# An antibody Fv against a putative enzyme related to lactoylglutathione lyase

The target was a putative bacterial enzyme related to lactoylglutathione lyase.

Target sequence: MFKQTKAYSGFSVDDLQKAKAFYQDTLGLEVTEDLPTDDPGMKMLTLHIAGGNNILVYPKPNHTPATFTILNFPVPDIEKAVAELTKRGIRFLQYEGDIATNEKGIASGGGIKIAWFEDPAGNILSVLEEK

Starting Fv, with the heavy chain (HC) and light chain (LC) each numbered sequentially: VH: EVQLQQSGVELVRAGSSVKMSCKASGYTFTDYFMNWVKQRPGQGLEWIGYNYPGDGEIAYNEKFKGKTTLTVDKSSSTAYMQLRSLTSEDSAVYFCARFDGGSYRDYRGYWGQGTTLTVSS VL: DIQMTQIPSSLSASLGDRVSISCRASQDIFFYLNWYQQKPDGTIKLLIYFANDLQSGVPSRFSGSGSGTDYSLTISNLEQEDIATYFCQQSERVPKTFGGGTKLEIK

In silico complex, binder last:
């Protein structure tokens, strides 16, 4: 049924203008604003990502962040990416146990290095380095 | 648990130099900007500049460039501010502070207790 | 440089009142605005960051709002401990400029 349909992903935030500042200024994505109705309160964002379909971001007054990673950013050098994002004000999540992170928030295992952080709405994102 | 402990009161003569310290504890010193702020009696706050210990970036308010030198010692997690050619205009309370206003949700700002500098003629 | 205009410069109010302090930037600062409280003994602490996010341990009667160039701090249900001087600060770019401050007194 949908094999030929150009589907796209979406997620909610609690403050659209704070989300725009984060994804555009902190993460450096191209972000456009969309007003799909004549109601200014229905404004949405489109995240323009490389190598994939655009992502819709919409405001939701009772937003509850997911407990899983919604967006992953592959990077060639995770130590450099974490250092740059930390300087921009990102605070990486710290975990213990089987996915224990170092003091910079980087976990290693299975040929993968990964670090997790949150957007202003509490949605979980990651940067990762694969071999 | 985060603390910024500043050095004690300074009474110095005009024309001399002074170097004050800010010892950081309870956090990763290299991950945050360390800022310095001046407050003269009965006046507002003036930003002096910062150091980013992680990569050595320094920025100064142009007003203070010839007056101040900001340094850090990563091994002791201590920031320093040196003031030179002191005049009565330099008499103030000087604060170190972490107040980076990034877009990150769990931002935590802290201020040192301040160092009072009195410059005598 | 970004100029920060803070009004009023002083404010007198009664216990239980609701007051607001205004801060205007000379150009868009994109929510990079902090609010600080300086107690009479000279100590300074962060109240609000990123325009409207409450610092941990700060009572919920403090709130921030605004966007673009216009921001405000609101204190609901004033308490005696709220006697202080309040400063806004933009953190969007260097130099990191402060507003002139608002001295709050309780009648």
């Amino acid at each position: 049924m949908f094999k030929q349909t150009k589907a796209y992903s979406g997620f909610s935030v609690d403050d659209l203008q704070k989300a725009k500042a984060f994804y555009q200024d902190t993460l450096g994505l191209e972000v456009t604003e969309d007003l799909p109705t004549d109601d200014p309160g229905m404004k949405m964002l489109t995240l323009h990502i490389a190598g994939g379909n655009n992502i819709l971001v919409y405001p939701k007054p009772n937003h509850t962040p997911a407990t899983f990673t919604i967006l992953n950013f592959p990077v060639p050098d995770i130590e450099k990416a974490v250092a740059e994002l930390t300087k921009r004000g990102i605070r990486f999540l710290q975990y213990e146990g089987d996915i224990a992170t170092n003091e910079k928030g980087i976990a290693s295992g299975g040929g993968i290095k990964i670090a997790w952080f949150e957007d202003p709405a509490g949605n979980i994102l990651s940067v990762l380095e694969e071999k | 648990e985060v603390q910024l402990q500043q050095s004690g009161v300074e009474l110095v003569r005009a024309g001399s130099s002074v170097k004050m310290s800010c010892k950081a504890s309870g956090y990763t010193f290299t991950d945050y900007f360390m800022n310095w702020v001046k407050q003269r009696p009965g006046q507002g706050l003036e930003w002096i500049g910062y150091n980013y210990p992680g990569d050595g970036e320094i920025a100064y308010n142009e007003k203070f460039k010839g007056k101040t030198t900001l340094t850090v010692d990563k091994s002791s997690s201590t920031a320093y501010m040196q003031l030179r050619s002191l005049t009565s205009e330099d008499s103030a309370v000087y604060f170190c502070a972490r107040f980076d206003g990034g877009s990150y949700r769990d931002y935590r700002g802290y201020w040192g207790q301040g160092t009072t500098l009195t410059v005598s003629s | 440089d970004i100029q920060m205009t803070q009004i009023p410069s002083s404010l007198s109010a009664s216990l239980g009142d609701r007051v607001s302090i205004s801060c205007r930037a000379s150009q868009d600062i994109f929510f990079y605005l902090n609010w600080y409280q300086q107690k009479p003994d000279g100590t300074i602490k962060l109240l609000i960051y990123f325009a409207n996010d409450l610092q941990s341990g700060v009572p919920s009667r403090f709130s921030g709002s605004g966007s673009g160039t216009d921001y405000s701090l609101t204190i609901s249900n004033l308490e005696q401990e709220d006697i202080a001087t309040y400063f806004c600060q933009q953190s969007e770019r260097v130099p990191k400029t402060f507003g002139g401050g608002t001295k709050l007194e309780i009648k």

All structures and binding outcomes here came from computation, and none was measured.

## The light chain and the loops around it

Design 1 carried LC F31V, in CDR-L1, where the phenylalanine had packed against Q17 in a target helix. Put simply, the mutation was predicted to make the binder stick more tightly, and it was kept. Valine touched both Q17 and target K18, while LC Y32 settled against target A21. A smaller side chain probably let the loop sit closer to the helix, although LC E92 now lay near the like-charged target D25.

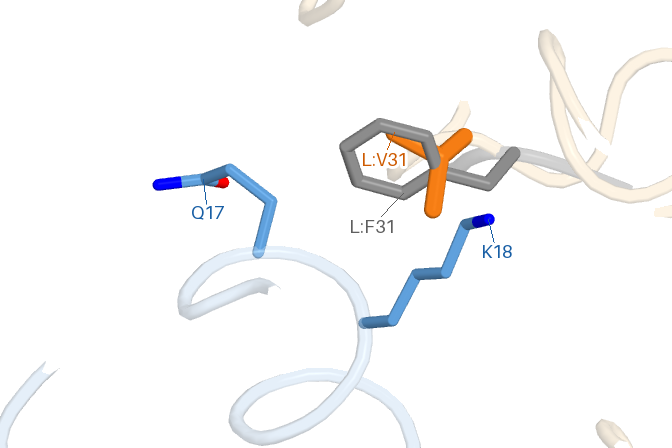
LC F31V beside target Q17 and K18, with the old side chain in gray, the new one in orange and target residues in blue. The close-ups each come from a single predicted structure, whose polar contacts are dashed; only those that persist from model to model count as bonds in the text.

Design 2 added HC E57D, HC S103N, HC Y104F and LC E92K. HC E57 had formed a salt bridge with target K87, HC S103 had rested on target R91, HC Y104 had packed against target F22 and P120, and LC E92 had faced D25. Together, the changes increased predicted affinity, and all four were carried forward.

HC D57 kept the salt bridge, HC N103 hydrogen-bonded to the backbone of target G89, and HC F104 added a contact with K18. LC K92 formed a salt bridge with D25, which also gained a hydrogen bond from LC Y32. Turning repulsion into attraction was a plausible source of the gain, but the mutations could not be credited separately.

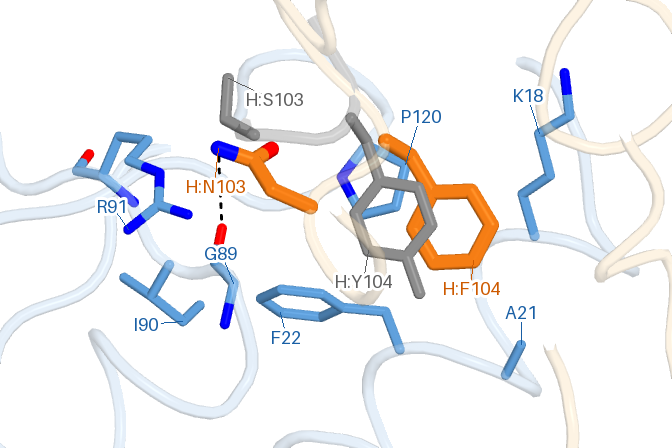
HC Y104F and HC S103N with target residues including K18, F22, G89, R91 and P120.

Design 3 tested LC Y32P, replacing the tyrosine that lay against A21 and hydrogen-bonded to D25. Relative to the best design so far, it was judged likely to be detrimental to binding and was dropped. Proline made no lasting contact with the target. It lacked both the reach and the hydroxyl of tyrosine, and may also have strained CDR-L1.

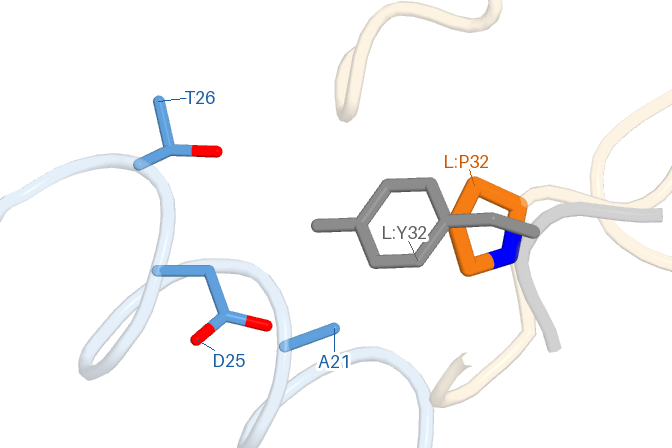
LC Y32P near target A21, D25 and T26.

## The heavy chain around target K87 and G89

Design 4 combined HC F33W, HC D55E, HC N103W and LC F50D. HC F33 and D55 had both packed against K87, with D55 also pairing with its charge. HC N103 had bonded to G89, and LC F50 had only grazed K18. The variant was predicted to perform far worse than the best design so far and was discarded. The model could not place it reliably on the target. Two tryptophans may have crowded the interface, but any of the mutations could have contributed.

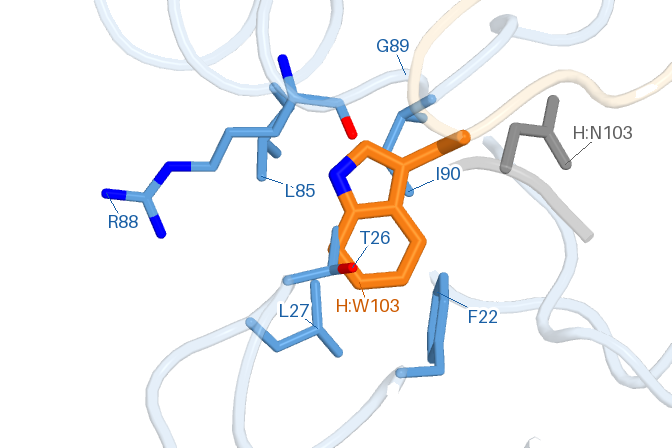
HC N103W, laid onto the earlier design's pose, near target F22, R88, G89 and I90.

Design 5 introduced HC D55A, HC N103S, LC Y32F and LC K92F. The old HC residues had bonded to K87 and G89, respectively, and both LC residues to D25. With these mutations, predicted binding declined steeply, and none was kept. No dependable binding arrangement emerged. The side-chain groups behind several polar contacts had been removed at once, so their individual importance remained unclear.

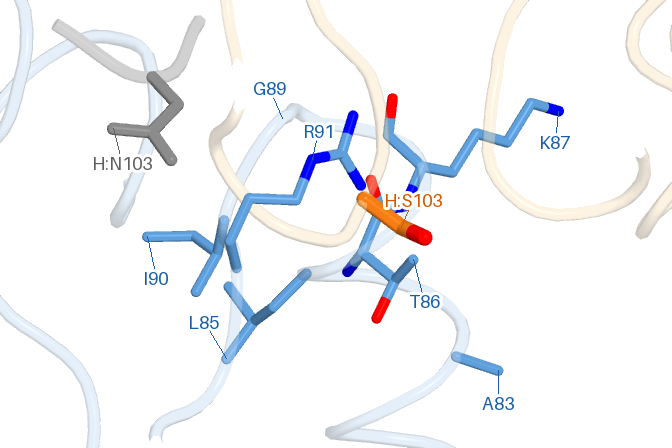
HC N103S, superimposed on the earlier design's pose, near target K87, G89 and R91.

Design 6 paired HC Y32N with HC G101K. The CDR-H1 tyrosine had packed against R91, and the CDR-H3 glycine had just brushed G89. Binding dropped, according to the model, and the pair was set aside. HC N32 hydrogen-bonded to R91 but lost the packing, while HC K101 made only glancing contact with target R88 and G89. The missing ring, or a lysine near an already basic patch, could have been responsible.

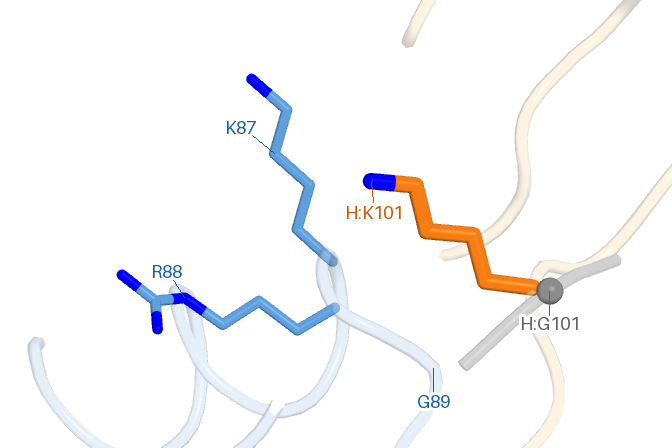
HC G101K beside target K87, R88 and G89.

Design 7 made the single mutation HC D55S, at a CDR-H2 aspartate that had packed against K87 and formed a salt bridge with it. This was predicted to make the binder stick far less tightly, and aspartate stayed. The position of the Fv on the target became uncertain. Serine could not supply a negative charge, which suggested that the salt bridge was an anchor. Its loss might also have been enough to explain design 5.

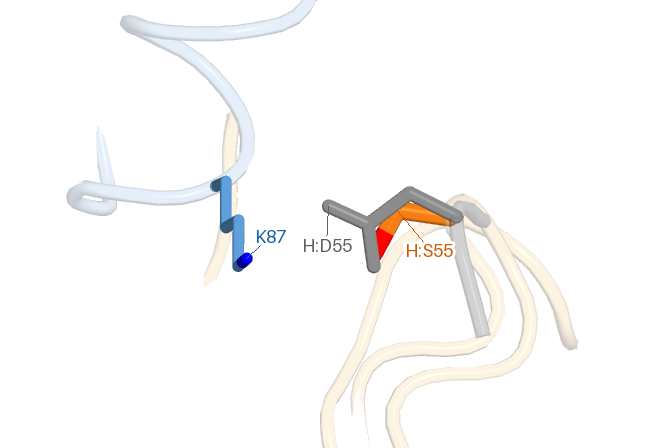
HC D55S, laid onto the earlier design's pose, beside target K87.

Design 8 tested HC Y52D, at another CDR-H2 residue that had lain against K87. The change greatly decreased predicted affinity and was rejected. The model found no convincing way to dock this variant. Although an acid might have seemed a natural partner for lysine, HC D55 and D57 already filled that role. The ring probably supported the lysine's hydrocarbon stem, and another acid may have repelled its neighbors.

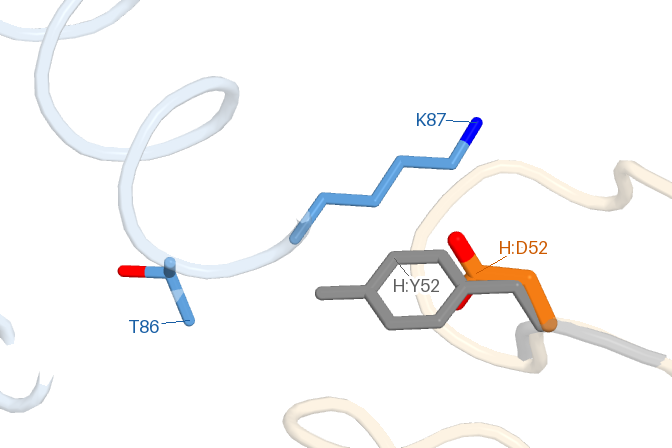
HC Y52D, superimposed on the earlier design's pose, near target T86 and K87.

## Charge pairs at target D25 and K87

Design 9 carried LC K92L, in CDR-L3, where the lysine had paired with D25. The mutation was judged likely to be highly detrimental to binding, so lysine was retained. Leucine formed no persistent contact with the target. A nonpolar side chain could not complement D25, which supported the idea that LC E92K had helped in design 2.

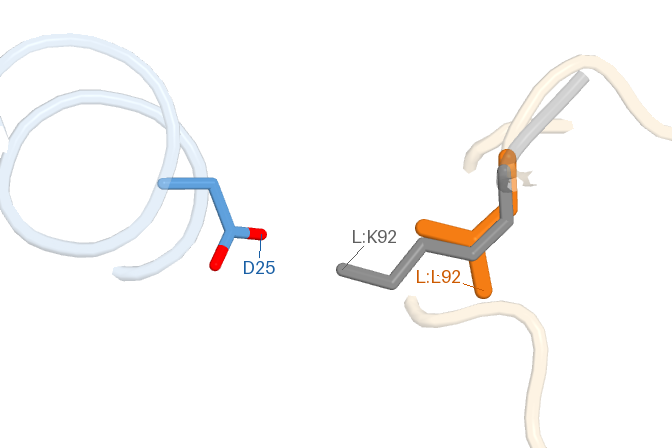
LC K92L near target D25.

Design 10 tested HC D57E, restoring the starting residue where aspartate had packed against K87 and paired with its charge. The variant performed on par with the best design so far in the prediction, and aspartate remained. Glutamate kept the salt bridge without the packing. Either acid apparently served here, so HC E57D had probably added little to design 2.

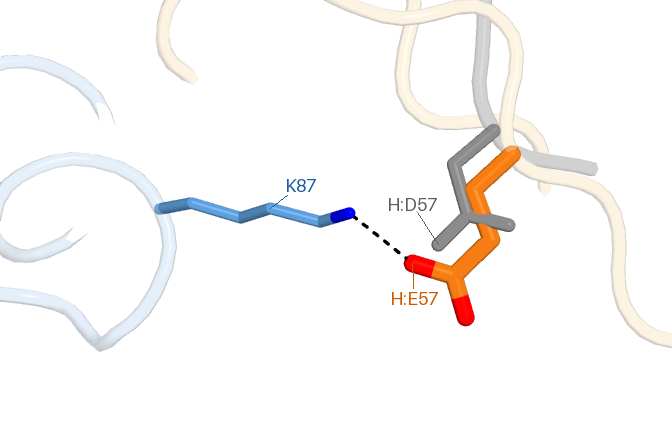
HC D57E beside target K87.

## The target helix from Q17 to D25

Design 11 combined HC R108K with LC V31I. The CDR-H3 arginine had made no regular contact with the target, while the valine had touched Q17 and K18. When both were introduced, predicted binding improved, and this became the best design so far.

HC K108 also stayed clear of the target. LC I31 extended its packing to A21, and LC F30 came to rest on Q17, A21 and target K20. Meanwhile, LC Y32 lost its contact with A21, and LC K92 lost its salt bridge to D25. Isoleucine's extra carbon may have improved the fit along the helix, although an indirect effect of HC R108K could not be excluded.

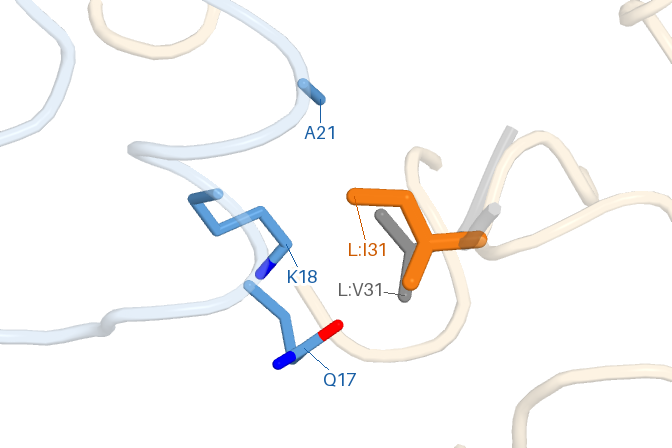
LC V31I against target Q17, K18 and A21.

Design 12 tried LC D53S, at a CDR-L2 aspartate that had formed a salt bridge with K18. Modelled binding held steady, and the mutation was not adopted. Serine hydrogen-bonded to the same lysine, which seemed to be sufficient. The same substitution at HC D55 had been costly, so two similar-looking salt bridges could differ greatly in importance.

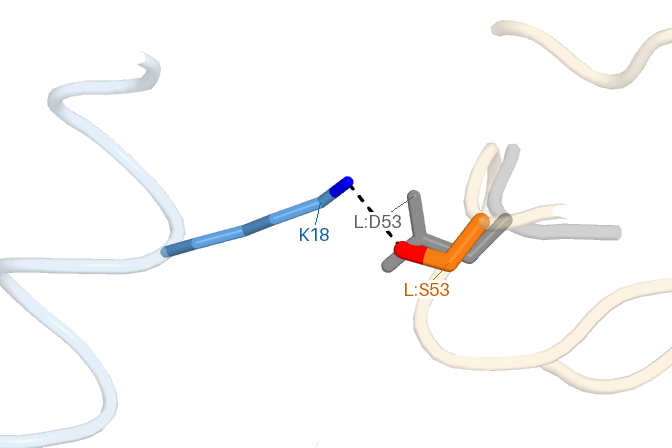
LC D53S beside target K18.

Design 13 made LC F30S, removing the ring that had covered Q17, K20 and A21. The binder was predicted to stick about as tightly as before, and phenylalanine stayed. Serine did not engage the target, LC I31 lost its contacts with Q17 and K18, and LC F50 left K18. Only LC Y32 gained packing, on A21. The contacts did not explain why these losses cost so little.

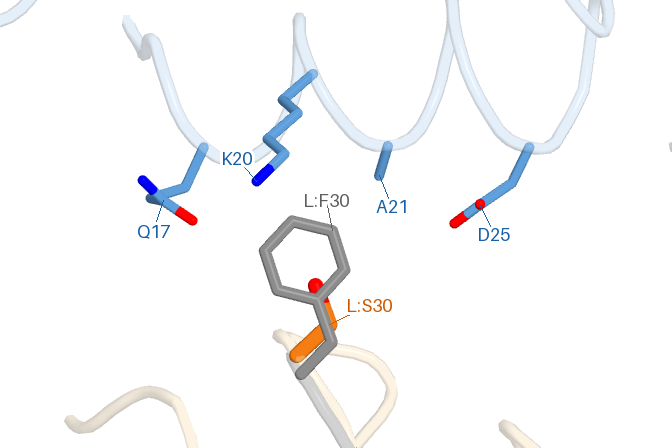
LC F30S near target Q17, K20, A21 and D25.

## CDR-H3 and the target loop at G89

Design 14 tested HC G101L, at a glycine that had no stable contact with the target in the best design so far. The change decreased predicted affinity and was not kept. Leucine only skimmed R88 and G89, while HC N103 lost its packing on R91 and gained a hydrogen bond to the backbone of target E118. Adding a side chain probably reshaped CDR-H3, which would also fit the result with HC G101K in design 6.

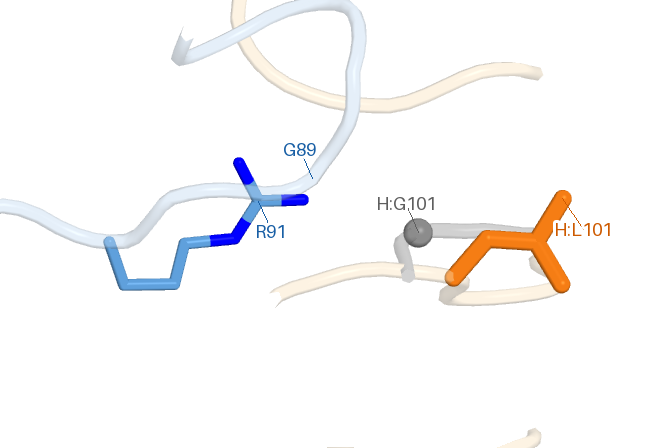
HC G101L near target G89 and R91.

Design 15 carried HC N103P. The asparagine had packed against R91 and formed a backbone-to-backbone hydrogen bond with G89. Proline was judged likely to be very detrimental to binding and was rejected. The model gave no trustworthy picture of this complex. Proline lacks a backbone NH and restricts loop geometry, and either property could have broken the pairing with G89.

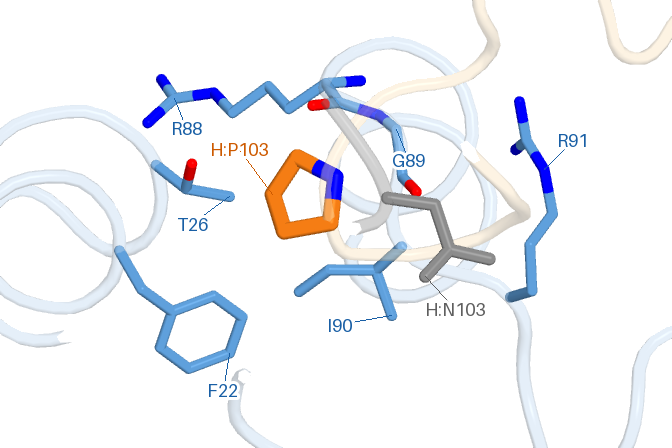
HC N103P, laid onto the earlier design's pose, near target R88, G89, I90 and R91.

## CDR-L2 and CDR-L3

Design 16 combined LC D53S with LC S91L. The aspartate had paired with K18, while the serine had made no sustained contact with the target. The variant was predicted to perform on par with the best design so far, and neither mutation was carried forward. LC S53 again hydrogen-bonded to K18, and LC L91 found no target partner. HC N103 lost its packing on R91 and LC F50 its packing on K18, at no evident cost.

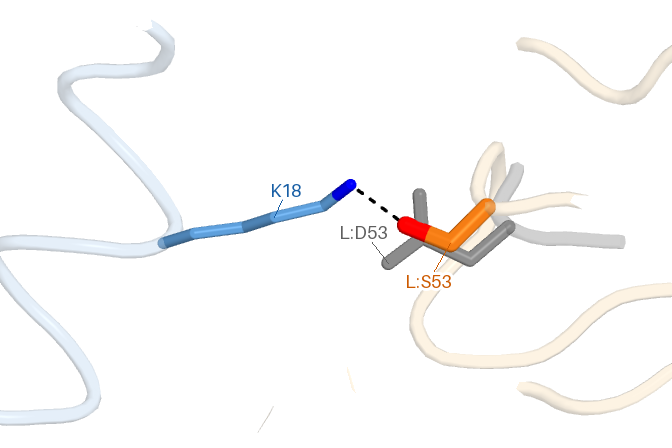
LC D53S next to target K18.

## What the target wanted from a binder

The best design overall was design 11, predicted to bind far better than the starting Fv and with a confidently modelled interface. It carried HC E57D, S103N, Y104F and R108K, together with LC F31I and E92K.

Its sequence was: VH: EVQLQQSGVELVRAGSSVKMSCKASGYTFTDYFMNWVKQRPGQGLEWIGYNYPGDGDIAYNEKFKGKTTLTVDKSSSTAYMQLRSLTSEDSAVYFCARFDGGNFRDYKGYWGQGTTLTVSS VL: DIQMTQIPSSLSASLGDRVSISCRASQDIFIYLNWYQQKPDGTIKLLIYFANDLQSGVPSRFSGSGSGTDYSLTISNLEQEDIATYFCQQSKRVPKTFGGGTKLEIK

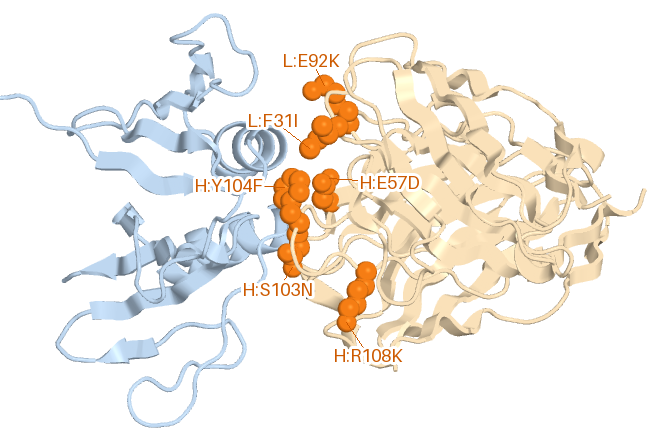
The whole final complex, with the target in pale blue, the binder in pale orange and side chains that differ from the start as orange spheres.

Around target K87, the predictions favored a ring at HC 52, aspartate at HC 55 and either acid at HC 57, with HC F33 adding packing. Near target G89, they favored glycine at HC 101 and a residue at HC 103, such as asparagine, whose backbone could hydrogen-bond to the target.

Other HC contacts held in the final model but were never tested alone. HC D31 paired with target K104, HC Y32 lay against R91, HC F104 packed on K18, A21, F22 and P120, and HC R105 paired with E118.

Along the target helix, the predictions favored a branched aliphatic side chain at LC 31 and tyrosine at LC 32 to bond with D25. They also preferred lysine to leucine at LC 92, although its salt bridge was absent from the final model. LC 30 and LC 53 each tolerated serine.

The changes to avoid, according to the predictions, were removing the charge at HC 55 or LC 92, trading the HC 52 ring for an acid, adding bulk at HC 101, and placing proline at HC 103 or LC 32.